# Fitting an antibody to the polar surface of a DUF5678 protein

Polar side chains are already comfortable in water, so a binder that covers them must replace the hydrogen bonds it takes away. That is the problem at this site on a DUF5678 domain-containing protein, where helices rich in glutamine and arginine lie beside strands and loops bearing acidic and aromatic residues. Every structure and binding effect described here is computed, and none is measured.

Target sequence, possibly one domain of the protein: MDAVPAVNKERLVAQGEALYQQRLKSQLDPTYHGQIVAIEVESGDYFIGKSVTEAARKAREKYPEKVFYFVKIGFPAVHVRR

Starting antibody Fv: VH: QVQLQQSRAELARPGASVKMSCKASGYASDILTIQWVKQRPGQALEWIGYIDVTNGNTKNNQKFKDKATLTADKSSSTAYMQLSSLTSDDSAVYYCARSGAGLNYWGQGTTLTVSS VL: DIVLTQSPAILSVTPGDSVSLSCRASQSVDISLHWYQQRSHESPRLLITYASVLRSGIPSRFSGNGSGTDFTLNINSVETEDFGMYFCQQEYNNRYTFGGGTKLEIK

In silico complex, binder last:
Amino acid sequence: MDAVPAVNKERLVAQGEALYQQRLKSQLDPTYHGQIVAIEVESGDYFIGKSVTEAARKAREKYPEKVFYFVKIGFPAVHVRR
Amino acid sequence: QVQLQQSRAELARPGASVKMSCKASGYASDILTIQWVKQRPGQALEWIGYIDVTNGNTKNNQKFKDKATLTADKSSSTAYMQLSSLTSDDSAVYYCARSGAGLNYWGQGTTLTVSS
Amino acid sequence: DIVLTQSPAILSVTPGDSVSLSCRASQSVDISLHWYQQRSHESPRLLITYASVLRSGIPSRFSGNGSGTDFTLNINSVETEDFGMYFCQQEYNNRYTFGGGTKLEIK
């Protein structure tokens, strides 16, 4: 399990939450309801999988050195801070 | 590198329709969302709407609900915008842009001239 | 419907001056505000995301701040390639609005 790089986690969470809540939530629900989105916050690129593992795999394939923000699509208590 | 290639300039008569395109390449996301923006000469940018090229879902600015129809071809990663019932007010440059963190990639624009 | 009001409409400066451009939203957009530059005869170019995050490849003389309703784009020591139009754009609650723009021109 790779350690999260020494990135400003507060900034990553704020940008990921803004991108999800203000744009992606309405664009991806209901089509991808219940699935996991992995968000690369600098580009705004995102990757969808049926699990965190699957979404992370897709994301790391394209961005092997980046950290991602994870959200379960369509759920009010988005666990993006943990 | 993400690139957006837009179709050539259009000359049209009032009352006609035109359909312009925006072909995307080089993007990394599972989903491609293309925004359309109007700019009349010397004026501000005006949001028209977006389309999710992957699934066809759209959202339009209410101002353009009866003016612009957004469609897409997933297999070619191409978004289309049809403008109908053209008037001189429709003469503008139309941009497509990719949604990422902001509108991070822009096409070169398609100029539409509507003349009698 | 969220309206973005940019001021001033025109800002005349000499290269080397430092300037601030204002964007005010009619209601809170939190941090979901972006800044674009448009040089004459070019497509817009993204400078700043989420009020304050400088896009990779954009010169560090550009910076942004603000949240909620009041946002500022700063250009420290304006260079000749900086003249042109600047637009703010909000992306709050899946709604998209551009400001009217500020023209930065040589004095």

Numbering runs sequentially along each chain. Antibody residues are marked heavy or light, and unmarked residues belong to the target. Each variant is built on, and compared with, the best design so far, called the incumbent.

## Variant 1

Heavy Asp52→Ala and heavy Val53→Ile alter CDR-H2 residues with no steady target contact. The result is a predicted gain, and this variant becomes the incumbent.

Neither new residue engages the target. Elsewhere, heavy Asp30 gains packing on Phe47 while some other contacts lapse, so any benefit is probably indirect.

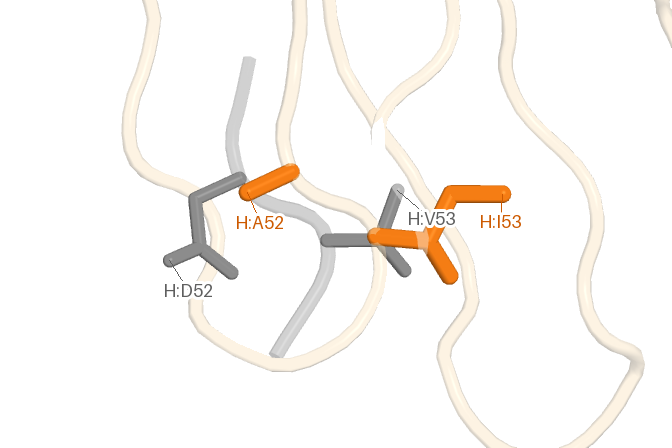
Heavy Asp52→Ala and Val53→Ile, with old side chains gray and new ones orange; target residues, blue in close-ups, are too distant to appear. Here and below, any dashes link polar atoms that lie close in one sampled model; a bond that most other predictions lack is treated as absent in the text.

## Variant 2

Light Ile31→Phe replaces a CDR-L1 residue resting on helical Ala14 and Ala18. Light Tyr96→Trp enlarges a CDR-L3 ring that grazes Arg23 and Gln27. The pair is expected to reduce affinity.

The tryptophan packs against Arg23, but the phenylalanine finds no steady partner, and light Tyr50 leaves Ala18. The alanine patch may suit a branched aliphatic group better than a ring.

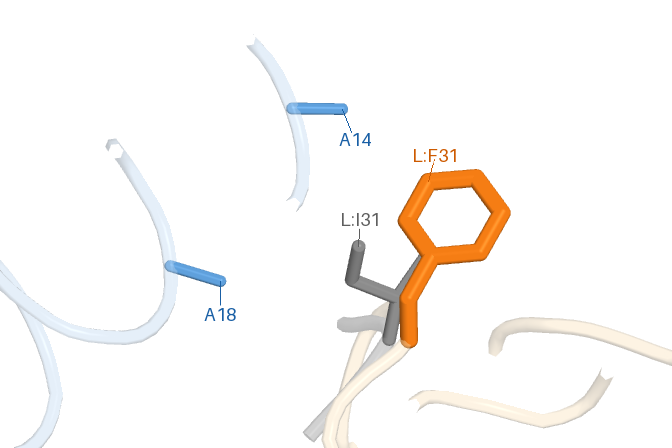
Light Ile31→Phe beside Ala14 and Ala18.

## Variant 3

Heavy Asn57→Ile changes a residue skirting Gln27. In CDR-H3, heavy Gly100→Asp and Gly102→Tyr replace glycines that respectively bond to Arg23 through the backbone and brush it. A large predicted loss follows.

The complex cannot be modelled with confidence. Adding side chains might crowd the loop or restrict its backbone, but no new contacts are available to support that idea.

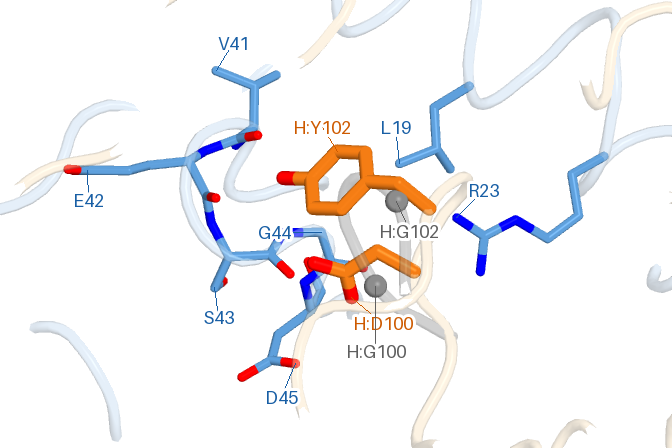
Heavy Gly100→Asp and Gly102→Tyr, overlaid on the incumbent's pose near Arg23 and Val41 through Asp45.

## Variant 4

Heavy Asn104→Ile removes an amide hydrogen-bonded to the backbone of Ser43. Light Ser32→Gly trims a residue at the fringe of Ala18 and Gln22. Together they are expected to reduce affinity sharply.

Isoleucine packs on Ser43, but its side chain cannot hydrogen-bond. Glycine only grazes Gln22, and light Asn93 loses its backbone bond there. Both lost bonds plausibly contribute.

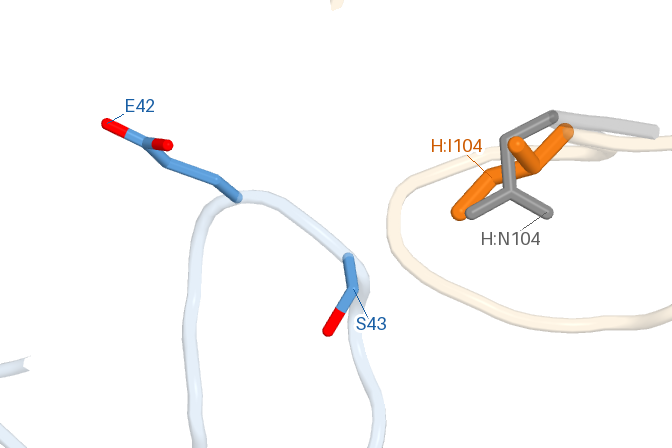
Heavy Asn104→Ile beside Glu42 and Ser43.

## Variant 5

Light Val53→Ser changes a CDR-L2 residue lying against Arg11 and Gln15. Light Asn94→Asp changes one that pairs backbones with Gln22 and hydrogen-bonds to Ser26 and Gln27. These mutations are expected to enhance affinity, and both carry forward.

Serine hydrogen-bonds to Gln15, while aspartate preserves the asparagine's bonds. Heavy Tyr50 also gains a bond to Gln27. Better pairing with the glutamines is a likely reason, though the mutations' shares cannot be separated.

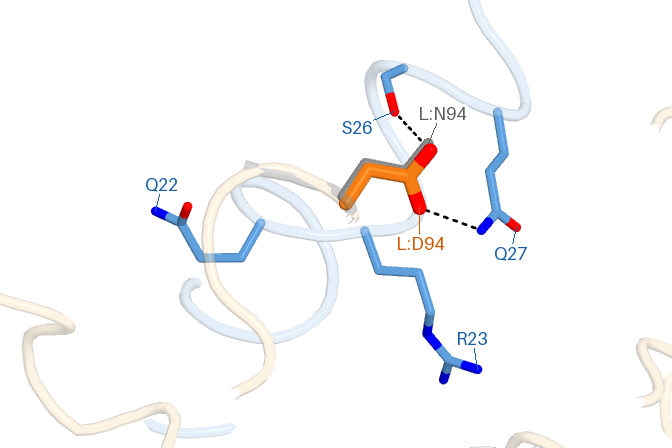
Light Asn94→Asp among Gln22, Arg23, Ser26 and Gln27.

## Variant 6

Heavy Ala28→Pro alters CDR-H1 where it meets Lys62 and Tyr63. Heavy Thr33→Val changes a residue near Gln27, and heavy Arg98→His replaces the salt-bridge partner of Asp45. The combination gives a predicted loss.

Proline packs on Asp45 and Lys62 but not Tyr63. Valine remains peripheral, and histidine scarcely reaches Asp45. Proline's rigid ring may reposition the loop, but these contacts do not identify a cause.

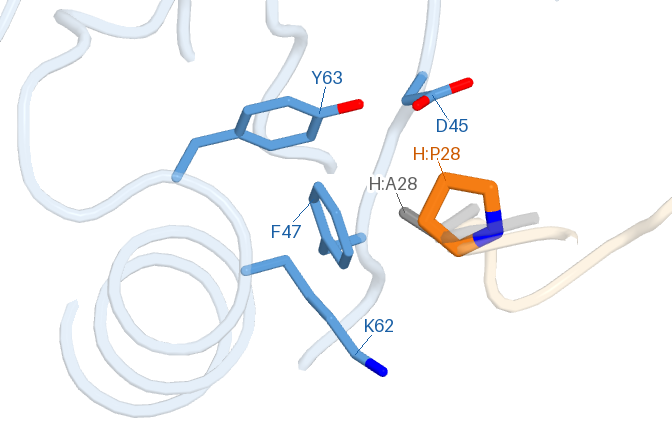
Heavy Ala28→Pro near Asp45, Phe47, Lys62 and Tyr63.

## Variant 7

Heavy Ser99→Asn lengthens a side chain hydrogen-bonded to Arg23. Heavy Ala101→Val enlarges a residue whose backbone pairs with that of Ser43. This variant is expected to reduce affinity.

Both keep their bonds and add packing, asparagine on Arg23 and valine along Val41 through Gly44. However, heavy Ala28, light Tyr50 and light Tyr96 each give up packing, suggesting that bulk in CDR-H3 disturbs the wider fit.

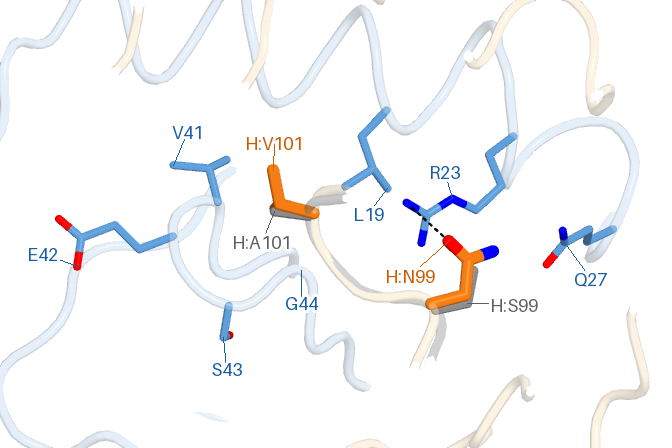
Heavy Ser99→Asn and Ala101→Val near Arg23 and Val41 through Gly44.

## Variant 8

Heavy Arg98→Asn replaces the arginine salt-bridged to Asp45. Light Asp30→Gly and light Arg95→Gln change residues without steady target contacts. The trio brings a predicted gain and forms the new incumbent.

None of the replacements holds onto the target, and light Tyr50 and light Tyr96 shed some packing, so the contacts do not explain the gain. The salt bridge appears dispensable here, which cautions against blaming it for variant 6.

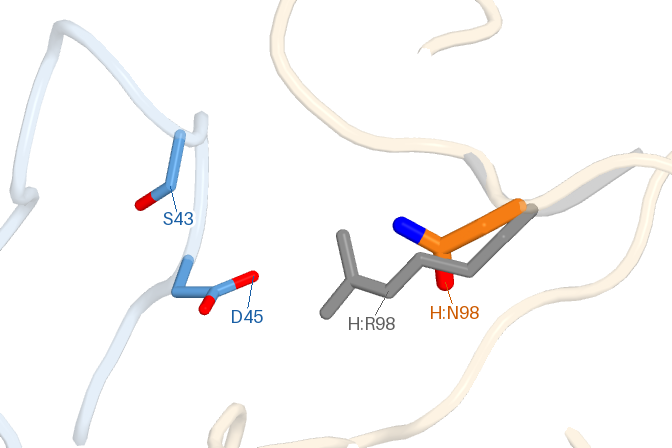
Heavy Arg98→Asn near Ser43 and Asp45.

## Variant 9

Heavy Ser99→Asn again changes a partner of Arg23, now alongside light Asp94→Tyr, at the residue bonded to Gln22, Ser26 and Gln27. The outcome is a predicted loss.

Asparagine still binds Arg23 in the model. Tyrosine keeps the Gln22 backbone pairing, reaches the Gln21 backbone and packs along the helix, but drops the bonds to Ser26 and Gln27. Heavy Tyr50 and light Tyr96 also lose their Gln27 bonds, and packing seems a poor substitute for this network.

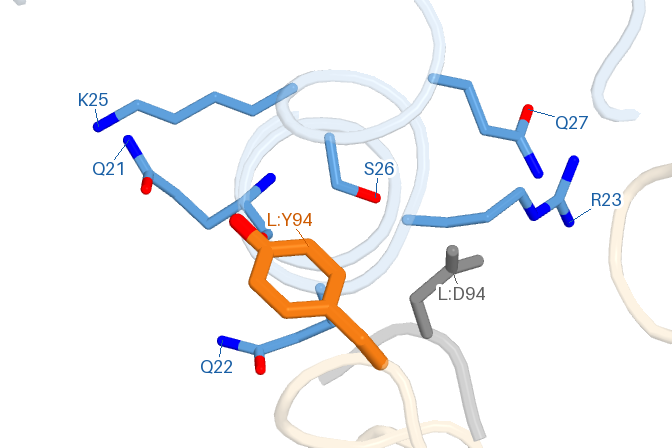
Light Asp94→Tyr beside Gln21, Gln22, Ser26 and Gln27.

## Variant 10

Heavy Ala101→Val, at the backbone pairing with Ser43, accompanies light Ser53→Lys, at the hydrogen bond to Gln15. Affinity is expected to fall steeply.

Valine retains the pairing and packs on Ser43. Lysine forfeits the Gln15 bond and brings positive charge close to Arg11. Repulsion is a plausible cause, although the valine may contribute.

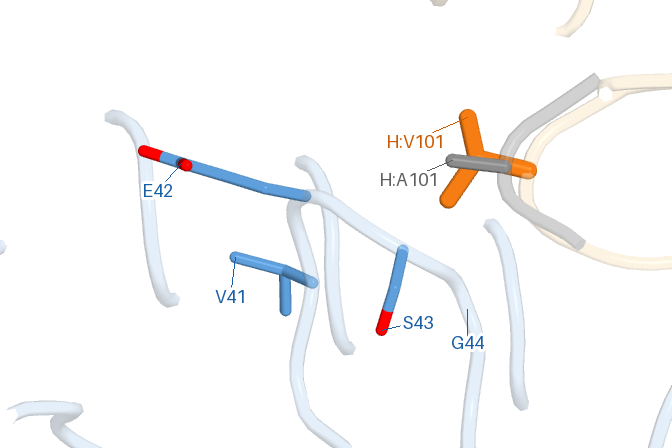
Heavy Ala101→Val beside Val41 through Gly44.

## Variant 11

Heavy Asp30→Asn neutralizes a CDR-H1 residue that bonds to the backbones of Tyr46 and Ile48, packs on Phe47 and salt-bridges Lys58. Heavy Ser99→Thr adds a methyl at the Arg23 bonds, and light Tyr50→Thr removes a ring from Gln15 and Ala18. The predicted loss is large.

Asparagine keeps only a glancing contact with Phe47, and heavy Thr99 packs on Arg23 without bonding. Light Thr50 forms hydrogen bonds to Arg11 and Gln15, but these apparently cannot offset the loosening of CDR-H1 from the strand.

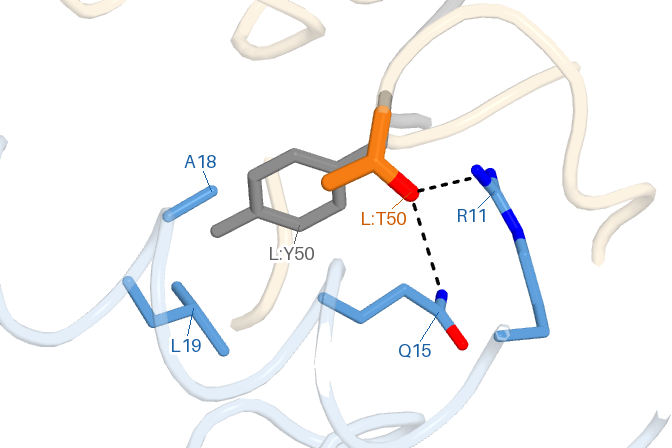
Light Tyr50→Thr near Arg11, Gln15, Ala18 and Leu19.

## Variant 12

Heavy Tyr50→Ser and light Tyr96→Asp replace the tyrosines hydrogen-bonded to Gln27, the first of which also packs against it. The pair is expected to reduce affinity greatly.

Neither replacement makes steady contact. Both are polar, but they probably lack the reach that a ring gives a tyrosine hydroxyl.

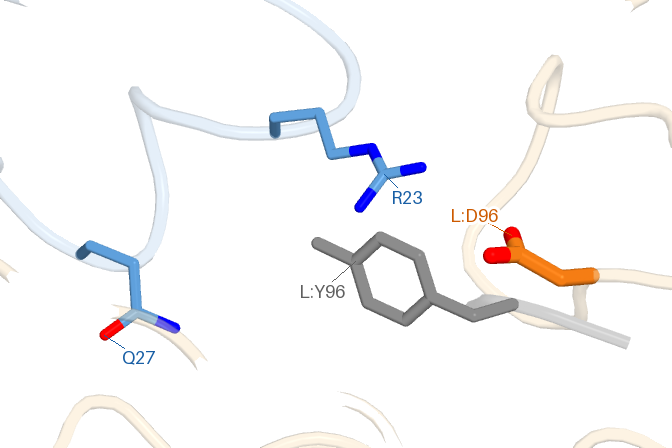
Light Tyr96→Asp near Arg23 and Gln27.

## Variant 13

Heavy Asn57→Ala shortens a residue at the edge of Gln27, while heavy Ser99→Arg replaces the serine bonded to Arg23. Here the calculation gives a large predicted loss.

Alanine has no steady contact. The new arginine presses against Arg23, likely exchanging hydrogen bonds for repulsion, and heavy Ala28 comes away from Lys62 and Tyr63.

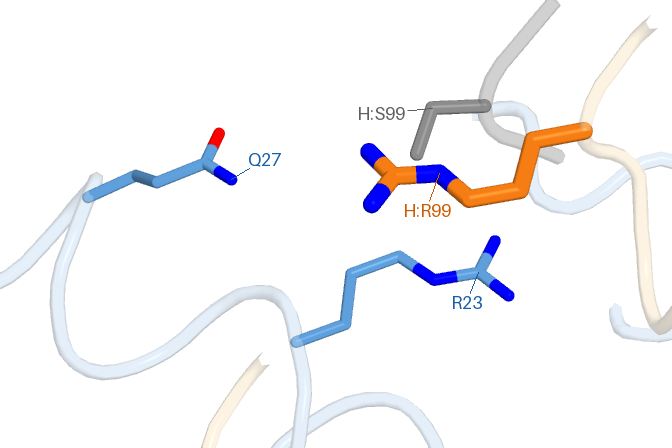
Heavy Ser99→Arg beside Arg23 and Gln27.

## Variant 14

Heavy Gly100→Gln and heavy Ala101→Leu enlarge residues whose backbones bond to Arg23 and Ser43, respectively. A marked reduction in affinity is expected.

Glutamine packs on Gly44 and leucine on Ser43 and Gly44, but both backbone bonds disappear. Larger side chains probably hold CDR-H3 too far away to form them.

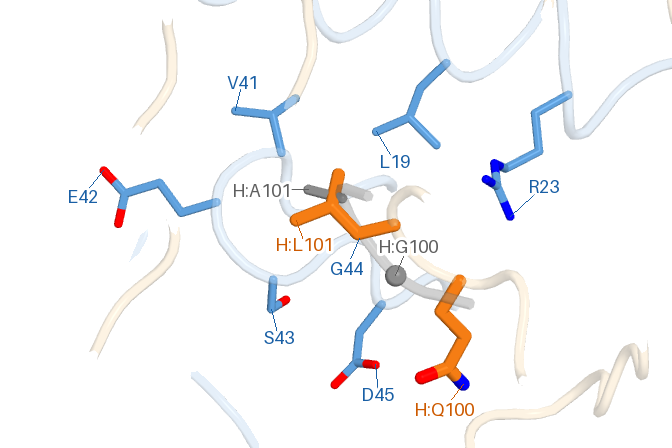
Heavy Gly100→Gln and Ala101→Leu near Arg23, Ser43 and Gly44.

## Variant 15

Heavy Asn57→Lys extends a residue bordering Gln27. Heavy Asn104→Asp alters the partner of the Ser43 backbone, and light Asn93→Gly changes a residue whose backbone bonds to Gln22. These add up to a large predicted loss.

Lysine reaches the Ser26 backbone and packs on Gln27, but the Ser43 and Gln22 bonds vanish, as in variant 4. Aspartate, like isoleucine, lacks a side-chain donor, which may be what Ser43 needs.

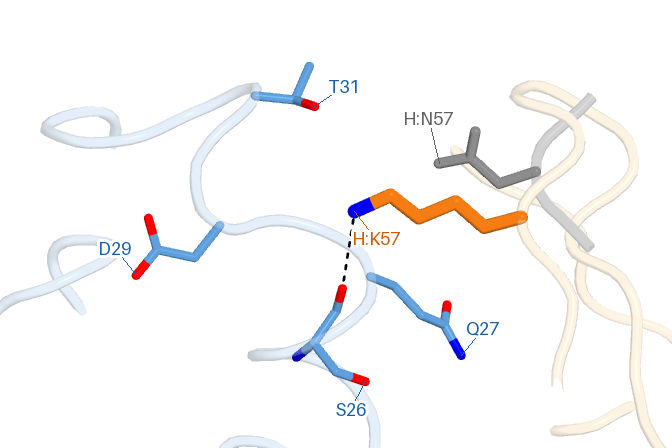
Heavy Asn57→Lys near Ser26 and Gln27.

## Variant 16

Heavy Ile31→Val shortens a side chain nestled against Tyr32 and Tyr46. Heavy Tyr50→Asn replaces a ring that packs on and bonds to Gln27. The model returns a predicted loss.

Valine reaches only Tyr46, asparagine merely brushes Gln27, and light Tyr96 loses its Gln27 bond too. Both replacements seem too short.

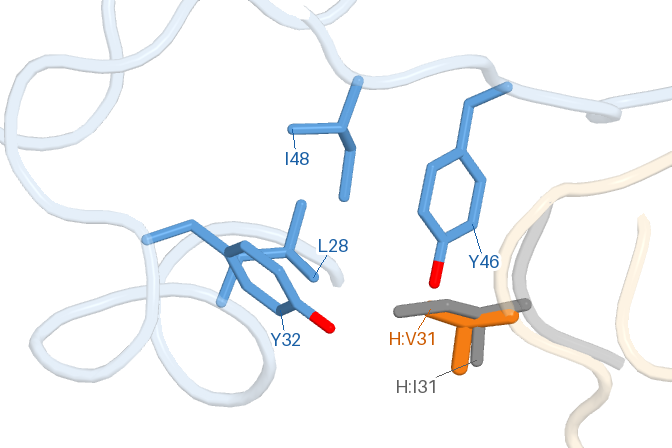
Heavy Ile31→Val among Leu28, Tyr32, Tyr46 and Ile48.

## Variant 17

Light Tyr50→Arg and light Tyr92→Arg replace rings lying on the helix, the first at Gln15 and Ala18 and the second at Gln22. This is expected to reduce affinity severely.

No reliable arrangement of the complex emerges. Lost ring packing and added positive charge near a helix carrying Arg11 and Arg23 are possible reasons, but remain conjecture.

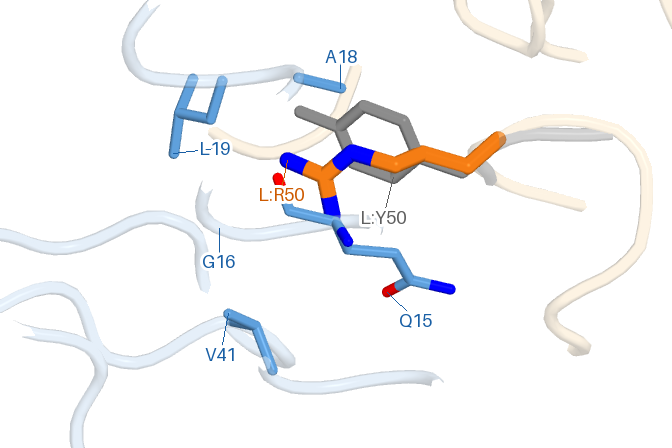
Light Tyr50→Arg, overlaid on the incumbent's pose near Gln15, Ala18 and Leu19.

## What the target wants from a binder

The best design is variant 8, with a large predicted gain over the start and a confidently modelled interface. It carries heavy Asp52→Ala, Val53→Ile and Arg98→Asn, plus light Asp30→Gly, Val53→Ser, Asn94→Asp and Arg95→Gln.

Its sequence: VH: QVQLQQSRAELARPGASVKMSCKASGYASDILTIQWVKQRPGQALEWIGYIAITNGNTKNNQKFKDKATLTADKSSSTAYMQLSSLTSDDSAVYYCANSGAGLNYWGQGTTLTVSS VL: DIVLTQSPAILSVTPGDSVSLSCRASQSVGISLHWYQQRSHESPRLLITYASSLRSGIPSRFSGNGSGTDFTLNINSVETEDFGMYFCQQEYNDQYTFGGGTKLEIK

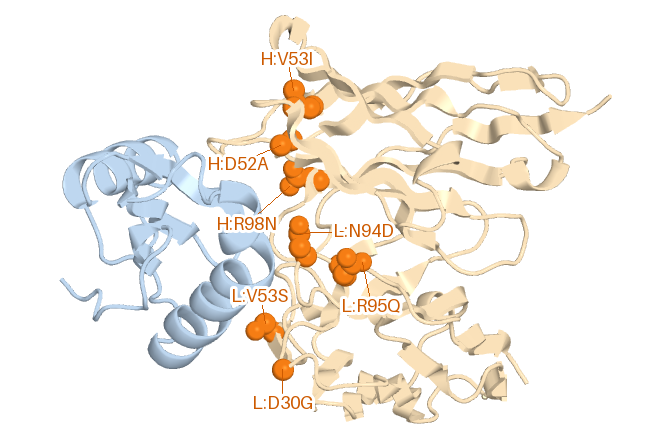
The final complex, with the target pale blue, the antibody pale orange and side chains that differ from the start as orange spheres.

Because mutations were always combined, preferences at single positions are inferences. At the strand, the predictions favor heavy Asp30 for the Tyr46 and Ile48 backbones and Lys58, with heavy Ile31 long enough to span Tyr32 and Tyr46. In CDR-H3 they favor small residues, heavy Ser99, Gly100 and Ala101, close against Arg23 and Ser43, and a hydrogen-bond donor at heavy Asn104. Light Glu91, never varied, supplies the countercharge for Arg23.

Along the helices, they favor light Ile31 and Tyr50 over the alanine patch, a small polar light Ser53 at Gln15, and light Tyr92 and Asn93 at Gln22. Around Ser26 and Gln27, the preferred arrangement is compact light Asp94 together with the long-reaching hydroxyls of heavy Tyr50 and light Tyr96.

The predictions argue against positive charge near Arg11 or Arg23, extra bulk at heavy positions 99 to 102, shortening the contacting tyrosines, and trading established hydrogen bonds for packing.